# Redesigning a minibinder against a bS18 acetyltransferase

Our target was the [ribosomal protein bS18]-alanine N-acetyltransferase from a Cloacimonadota bacterium.

The target's sequence: MLTFRGIRKGDIERIVELEALCFEDPWPAEAFEIPDYQFSYVALEGDLIIGYIINIVALDEASIASIGIHPDFQRRGYASKLLRHTLRMFKEVGICKVFLDVRPSNRAARNLYLKHGFRYLGVRKGYYQSPPEDALVMAKIEGNNEIL

The starting minibinder, 65 residues long: SKIRAVIDFLRRIALRLAKRNGIDIDIDEDDDDPEEAFDELKDVVKLFPPLRPYLKLLEKLIEAQ

Every structure and binding outcome here was predicted by computer, and none was measured.

## 1. K60V

Let's begin in the binder's third helix, where K60 formed a salt bridge with the target's E33. The first candidate carried the swap K60V.

Predicted affinity rose, making this the incumbent, the design to beat. Valine gave up the salt bridge and rested against the target's E30, A31 and I34. A compact hydrophobic group probably suited that helical patch better than a flexible, charged one.

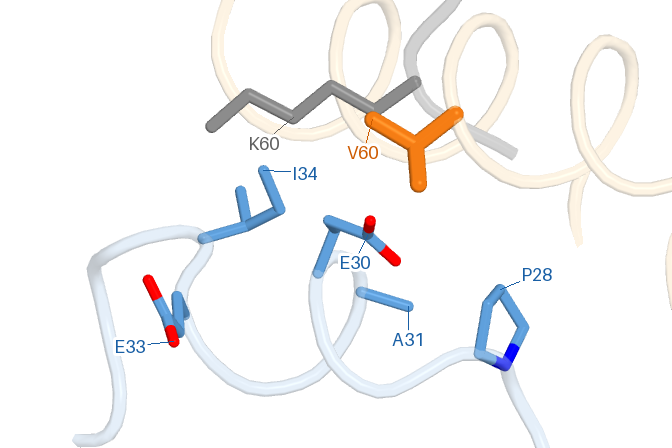
K60V, with the old side chain in gray, the new one in orange, and target residues P28, E30, A31, E33 and I34 in blue. Dashes in these pictures mark polar contacts in a single prediction; a bond that most other predictions lack is treated as absent in the text.

## 2. R16E

Over in the binder's first helix, R16 touched the target's L59 and formed salt bridges with its D60 and E61, though it also lay near the target's positive K97. R16E reversed the charge.

Computed binding went down. Glutamate still touched L59, but lost the salt bridges and sat near the target's E146, so attraction had probably turned into repulsion.

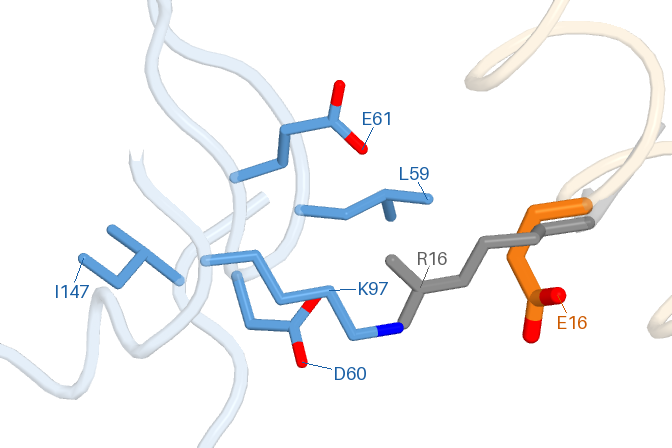
R16E beside target residues L59, D60, E61 and K97.

## 3. F9W

On the same helix, the binder's F9 lay against the target's strand residues I56, V57 and A58. This candidate enlarged the ring with F9W.

The swap was predicted to impair binding. Tryptophan kept those neighbors and even reached the target's S63, so the contacts did not explain the loss. Perhaps the larger ring fitted less comfortably.

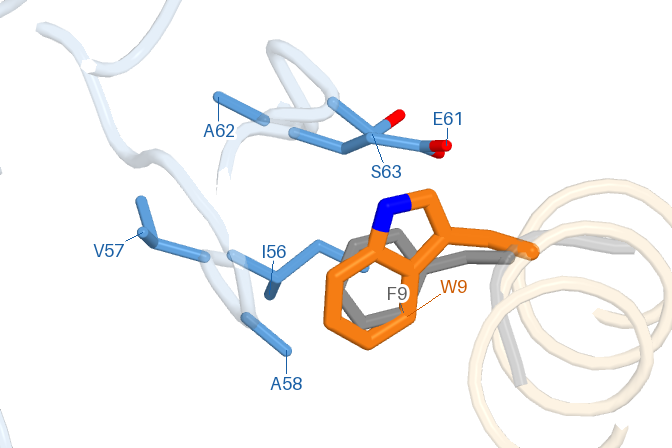
F9W among target residues I56, V57, A58 and S63.

## 4. R16D

Back to the binder's R16, which leaned on the target's L59 and paired with its D60 and E61. R16D put a short acidic side chain there.

Predicted affinity was lower than the incumbent's. Aspartate stayed against L59, but the salt bridges vanished and its charge lay near D60. As with glutamate, this acidic stretch seemed a poor home for another acid.

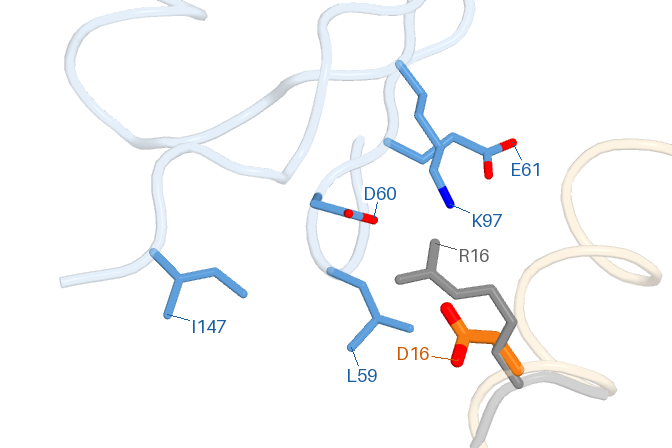
R16D with target residues L59, D60, E61 and K97.

## 5. D8T and L57E

Here two swaps came together. D8T replaced a first-helix aspartate that formed a salt bridge with the target's R124. L57E replaced a third-helix leucine that touched the target's W27, A31 and I34.

Predicted affinity fell sharply. The binder could not be placed reliably on the target, leaving no new contacts to interpret. Losing an ion pair could have hurt, as could putting a charge against a hydrophobic patch, but this candidate could not separate the two.

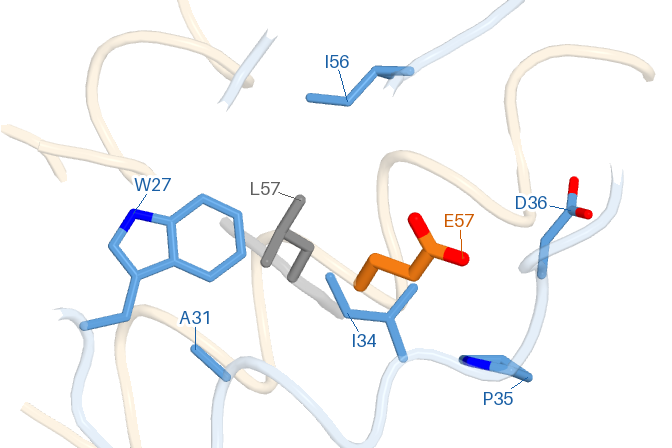
The L57E site, with target residues including W27, A31, I34 and P35.

## 6. D8N

What about changing the binder's D8 alone? D8N kept roughly the shape that lay against the target's R124, while removing the charge.

Computed binding went down steeply. Asparagine still touched R124, but without a salt bridge. Nearby, the binder's K2 and A5 lost the target's Y127, and the binder's R4 lost its hydrogen bond to the target's K125 backbone. The ion pair may have steadied this whole end of the helix.

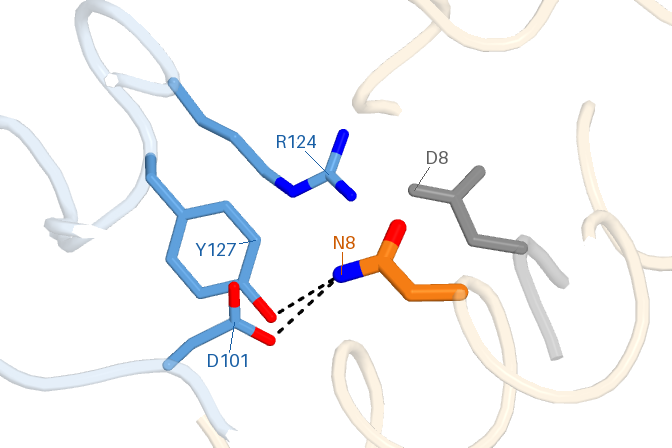
D8N near target residues D101, R124 and Y127.

## 7. L61I

Toward the end of the third helix, the binder's L61 rested on the target's loop residues W27 and P28. L61I kept its size but moved the branch point.

Predicted affinity fell. Isoleucine retained P28 and lost W27, which suggested that leucine's shape was better at reaching the tryptophan ring.

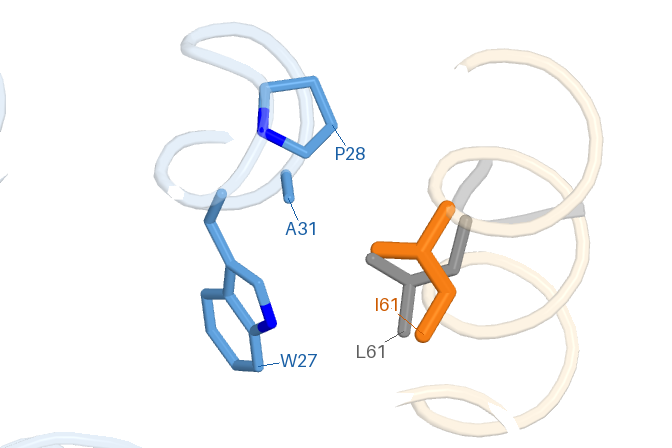
L61I alongside target residues W27, P28 and A31.

## 8. R16K

Recall the salt bridges from the binder's R16 to the target's D60 and E61. R16K offered them a different positive side chain.

This swap was predicted to impair binding. Lysine had the same partners, salt bridges included, while the binder's D8 lost some packing against the target's R124. The contacts gave no clear explanation, although arginine's broad guanidinium group may have engaged the acids with better geometry.

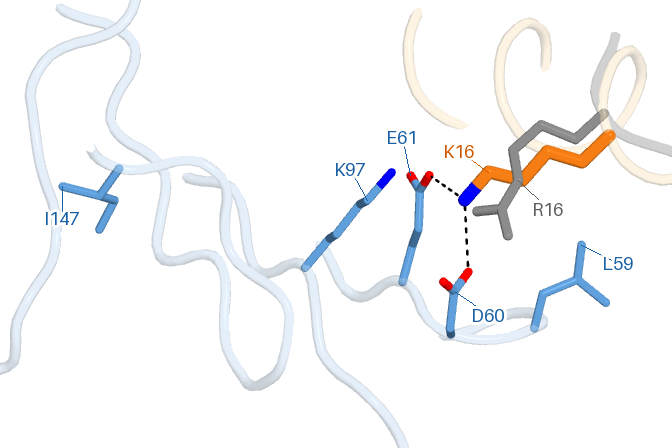
R16K next to target residues L59, D60, E61 and K97.

## 9. V60H

The incumbent's V60 sat against the target's E30, A31 and I34. With V60H, it became a larger, more polar ring.

Predicted affinity came out lower, so valine stayed. Histidine touched only E30. Like the original lysine, it missed A31 and I34, supporting the idea that nonpolar packing mattered at this position.

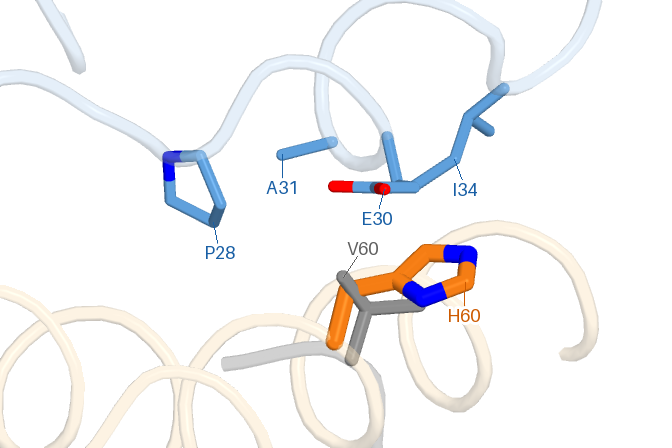
V60H with target residues P28, E30, A31 and I34.

## 10. A5E

Now to the start of the first helix, where the binder's small A5 touched the target's Y127. A5E added both length and negative charge.

Computed binding went down. Glutamate left Y127 for the target's S63 and came close to its D101. Repulsion between the acids was a plausible cause.

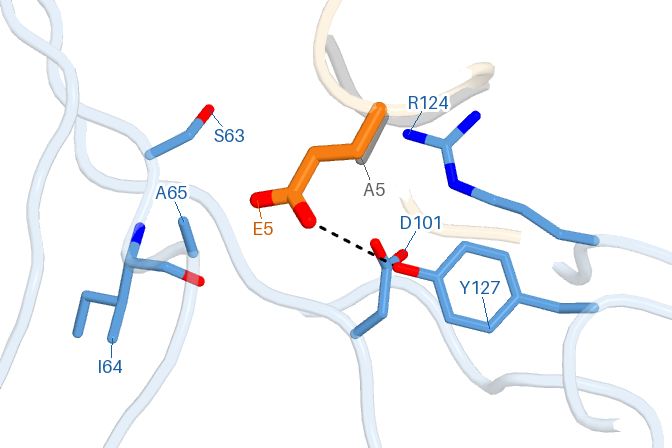
A5E amid target residues S63, A65, D101 and Y127.

## 11. A5L

The next candidate took that same binder alanine, beside the target's Y127, and made it larger and more hydrophobic with A5L.

Predicted affinity was higher, and A5L joined K60V in a new incumbent. Leucine traded Y127 for the target's strand residues I56, S63 and A65, while the backbone of the binder's S1 gained a hydrogen bond to Y127. Leucine apparently filled available space without bringing a negative charge toward the target's D101.

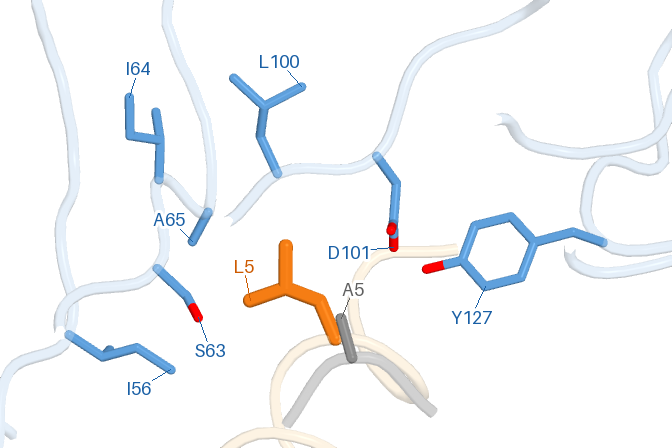
A5L amid target residues I56, S63, A65, D101 and Y127.

## 12. R4I

One position earlier, the binder's R4 lay against the target's Y127. R4I exchanged it for a branched hydrophobic residue.

Predicted affinity was essentially unchanged, and the swap was not kept. Isoleucine touched the target's R124 as well as Y127. The positive charge seemed dispensable, but the added contact brought no evident benefit.

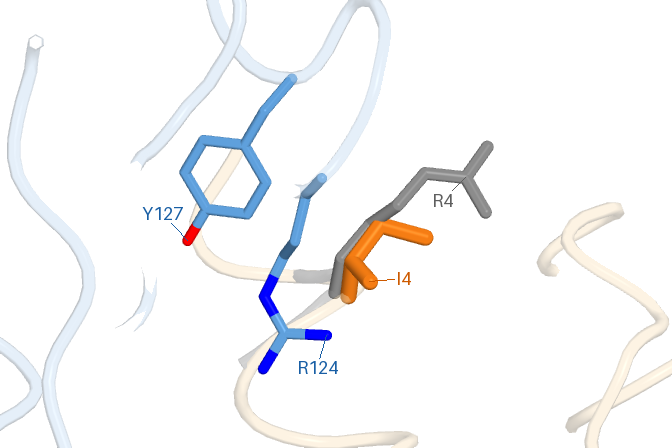
R4I beside target residues R124 and Y127.

## 13. L51A

In the third helix, the binder's L51 only grazed the target's A58. L51A trimmed it to a methyl group.

Predicted affinity was much lower. Alanine made no consistent target contact, and farther along the helix, L57 lost the target's P35 and L61 lost the target's W27. Leucine may have been supporting the binder's own fold, holding that helix in position.

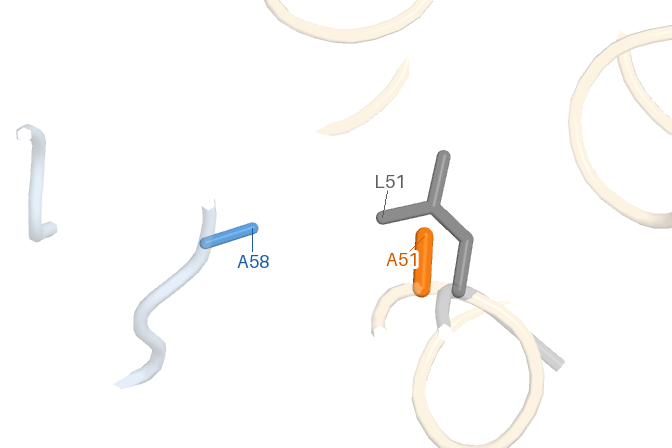
L51A with the target's A58.

## 14. L57V

In the incumbent, L57 reached from the third helix to the target's W27, A31 and P35. L57V shortened it while keeping it hydrophobic.

The swap was predicted to impair binding. Valine held on to W27 and P35 but missed A31, so the patch probably called for leucine's longer reach.

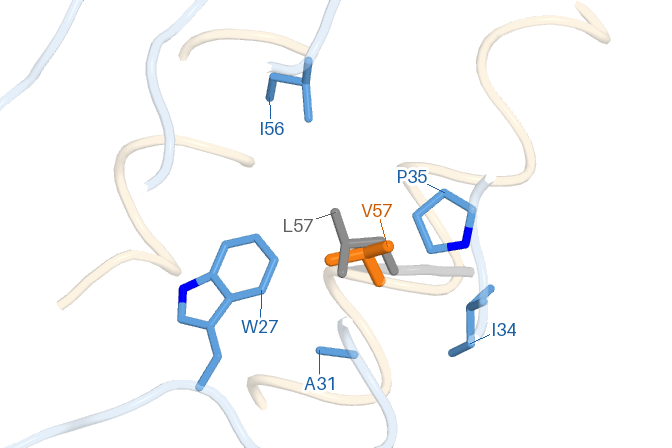
L57V facing target residues W27, A31, I34 and P35.

## 15. I13Y

Midway along the first helix, the binder's I13 met the target's A58, L59 and E61. I13Y introduced an aromatic ring with a hydroxyl group.

Computed binding went down by a wide margin. Tyrosine kept A58 and L59 but lost E61, and the binder's Y54 lost its packing against the target's V57. The bulky ring may have disturbed how both helices sat.

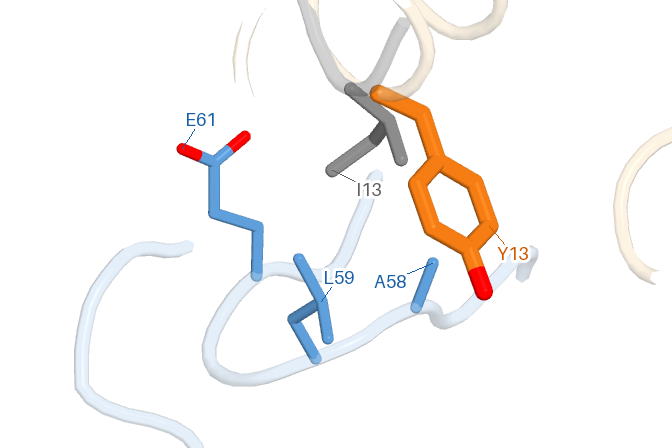
I13Y near target residues A58, L59 and E61.

## 16. L51K

Let's return to the binder's L51 and its glancing contact with the target's A58. L51K supplied a long, charged side chain.

Predicted affinity fell a long way. Lysine found no stable partner on the target, while the binder's L5 and Y54 lost packing against the target's I56 and V57, respectively. Together with the alanine result, this suggested a structural need for hydrophobic bulk.

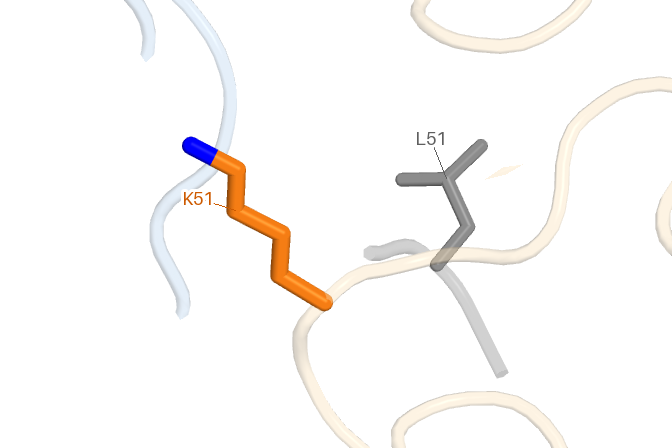
L51K, with the old binder laid onto the new pose and no target residue close enough to draw.

## 17. R4W and Y54F

This candidate changed two binder helices. R4W replaced the arginine lying against the target's Y127. Y54F removed the hydroxyl from a third-helix tyrosine that touched the target's P35, I56 and V57 and hydrogen-bonded to the V57 backbone.

Computed binding went up, and both swaps entered the incumbent. Tryptophan lay against the target's R124 and Y127, while phenylalanine kept only I56. An indole can interact favorably with both arginine and tyrosine, which might explain the gain, but neither swap was tried alone, so neither could take the credit.

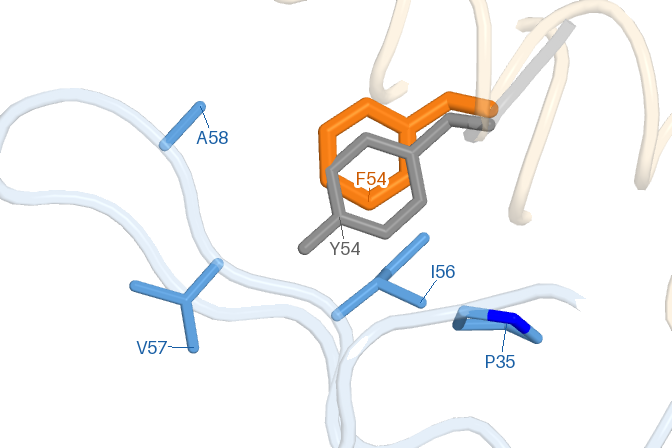
Y54F with target residues P35, I56, V57 and A58.

## 18. K56E

The binder's K56, on the third helix, touched the target's I34. K56E flipped its charge.

Predicted affinity held about level, and the incumbent kept its lysine. Glutamate also touched I34, so the contact probably depended on the side chain's carbons more than on its charged tip.

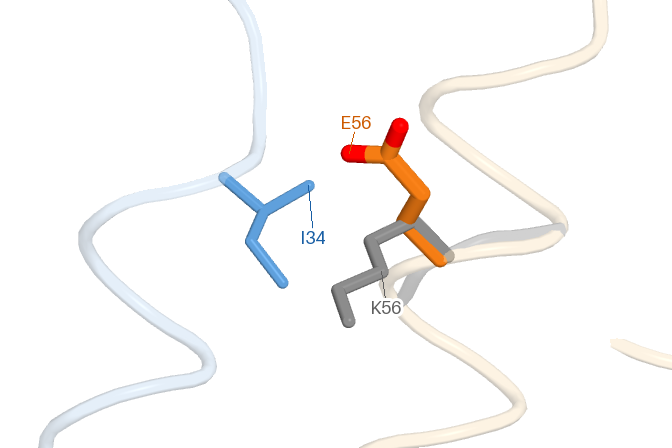
K56E beside the target's I34.

## 19. D31N

Out in a binder loop, D31 had no lasting contact with the target. D31N neutralized it.

Computed binding stayed about the same, and the swap was left behind. Asparagine made no steady contact either, as one might expect of a position away from the interface.

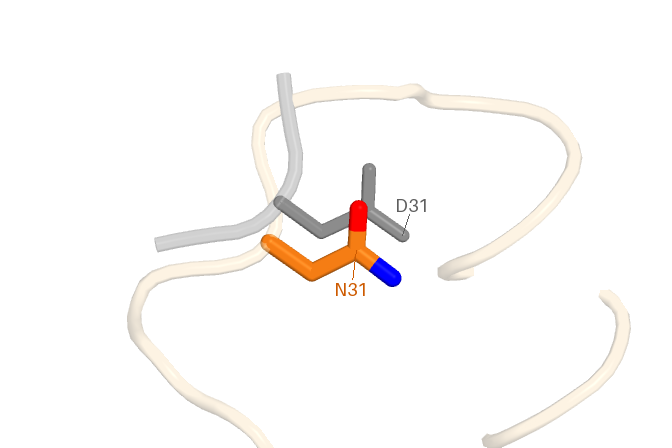
D31N, with no target residue near enough to be shown.

## The final design and what the predictions favored

So where did we end up? The best design was candidate 17, carrying R4W, A5L, Y54F and K60V. Its predicted affinity was much higher than the starting design's, and its interface was modelled with confidence.

Its sequence: SKIWLVIDFLRRIALRLAKRNGIDIDIDEDDDDPEEAFDELKDVVKLFPPLRPFLKLLEVLIEAQ

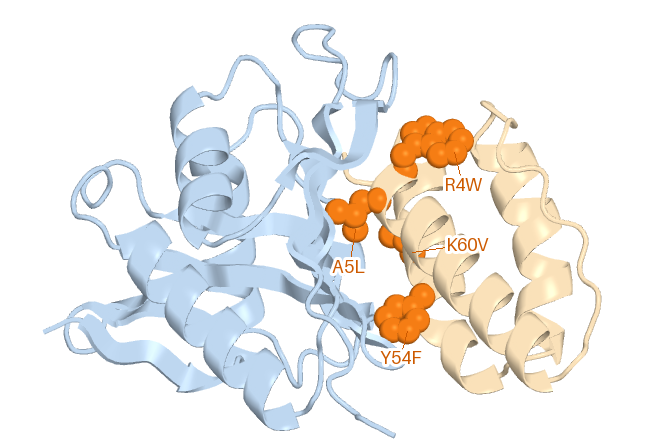
The whole final complex, with the target in pale blue, the binder in pale orange, and side chains that differ from the start as orange spheres.

On the binder's first helix, the predictions favored matched charges: aspartate at 8 for the target's R124, and arginine at 16 for its D60 and E61. They also favored well-sized hydrophobic residues along the target's strands: leucine at 5, phenylalanine at 9 and isoleucine at 13. Tryptophan at 4 and the third helix's phenylalanine at 54 were favored as a pair.

On the third helix, they favored leucines at 57 and 61 and a compact valine at 60, covering the target's surface from W27 to P35. Leucine at 51 mattered greatly, probably as internal support.

And what did they disfavor? Acids at binder positions 5 and 16, even lysine at 16, a neutral amide at 8, larger rings at 9 and 13, polar residues at 60, beta-branching at 57 and 61, and a small or charged residue at 51. In these predictions, the target wanted complementary charges and closely fitted hydrophobic side chains, with little tolerance for near substitutes.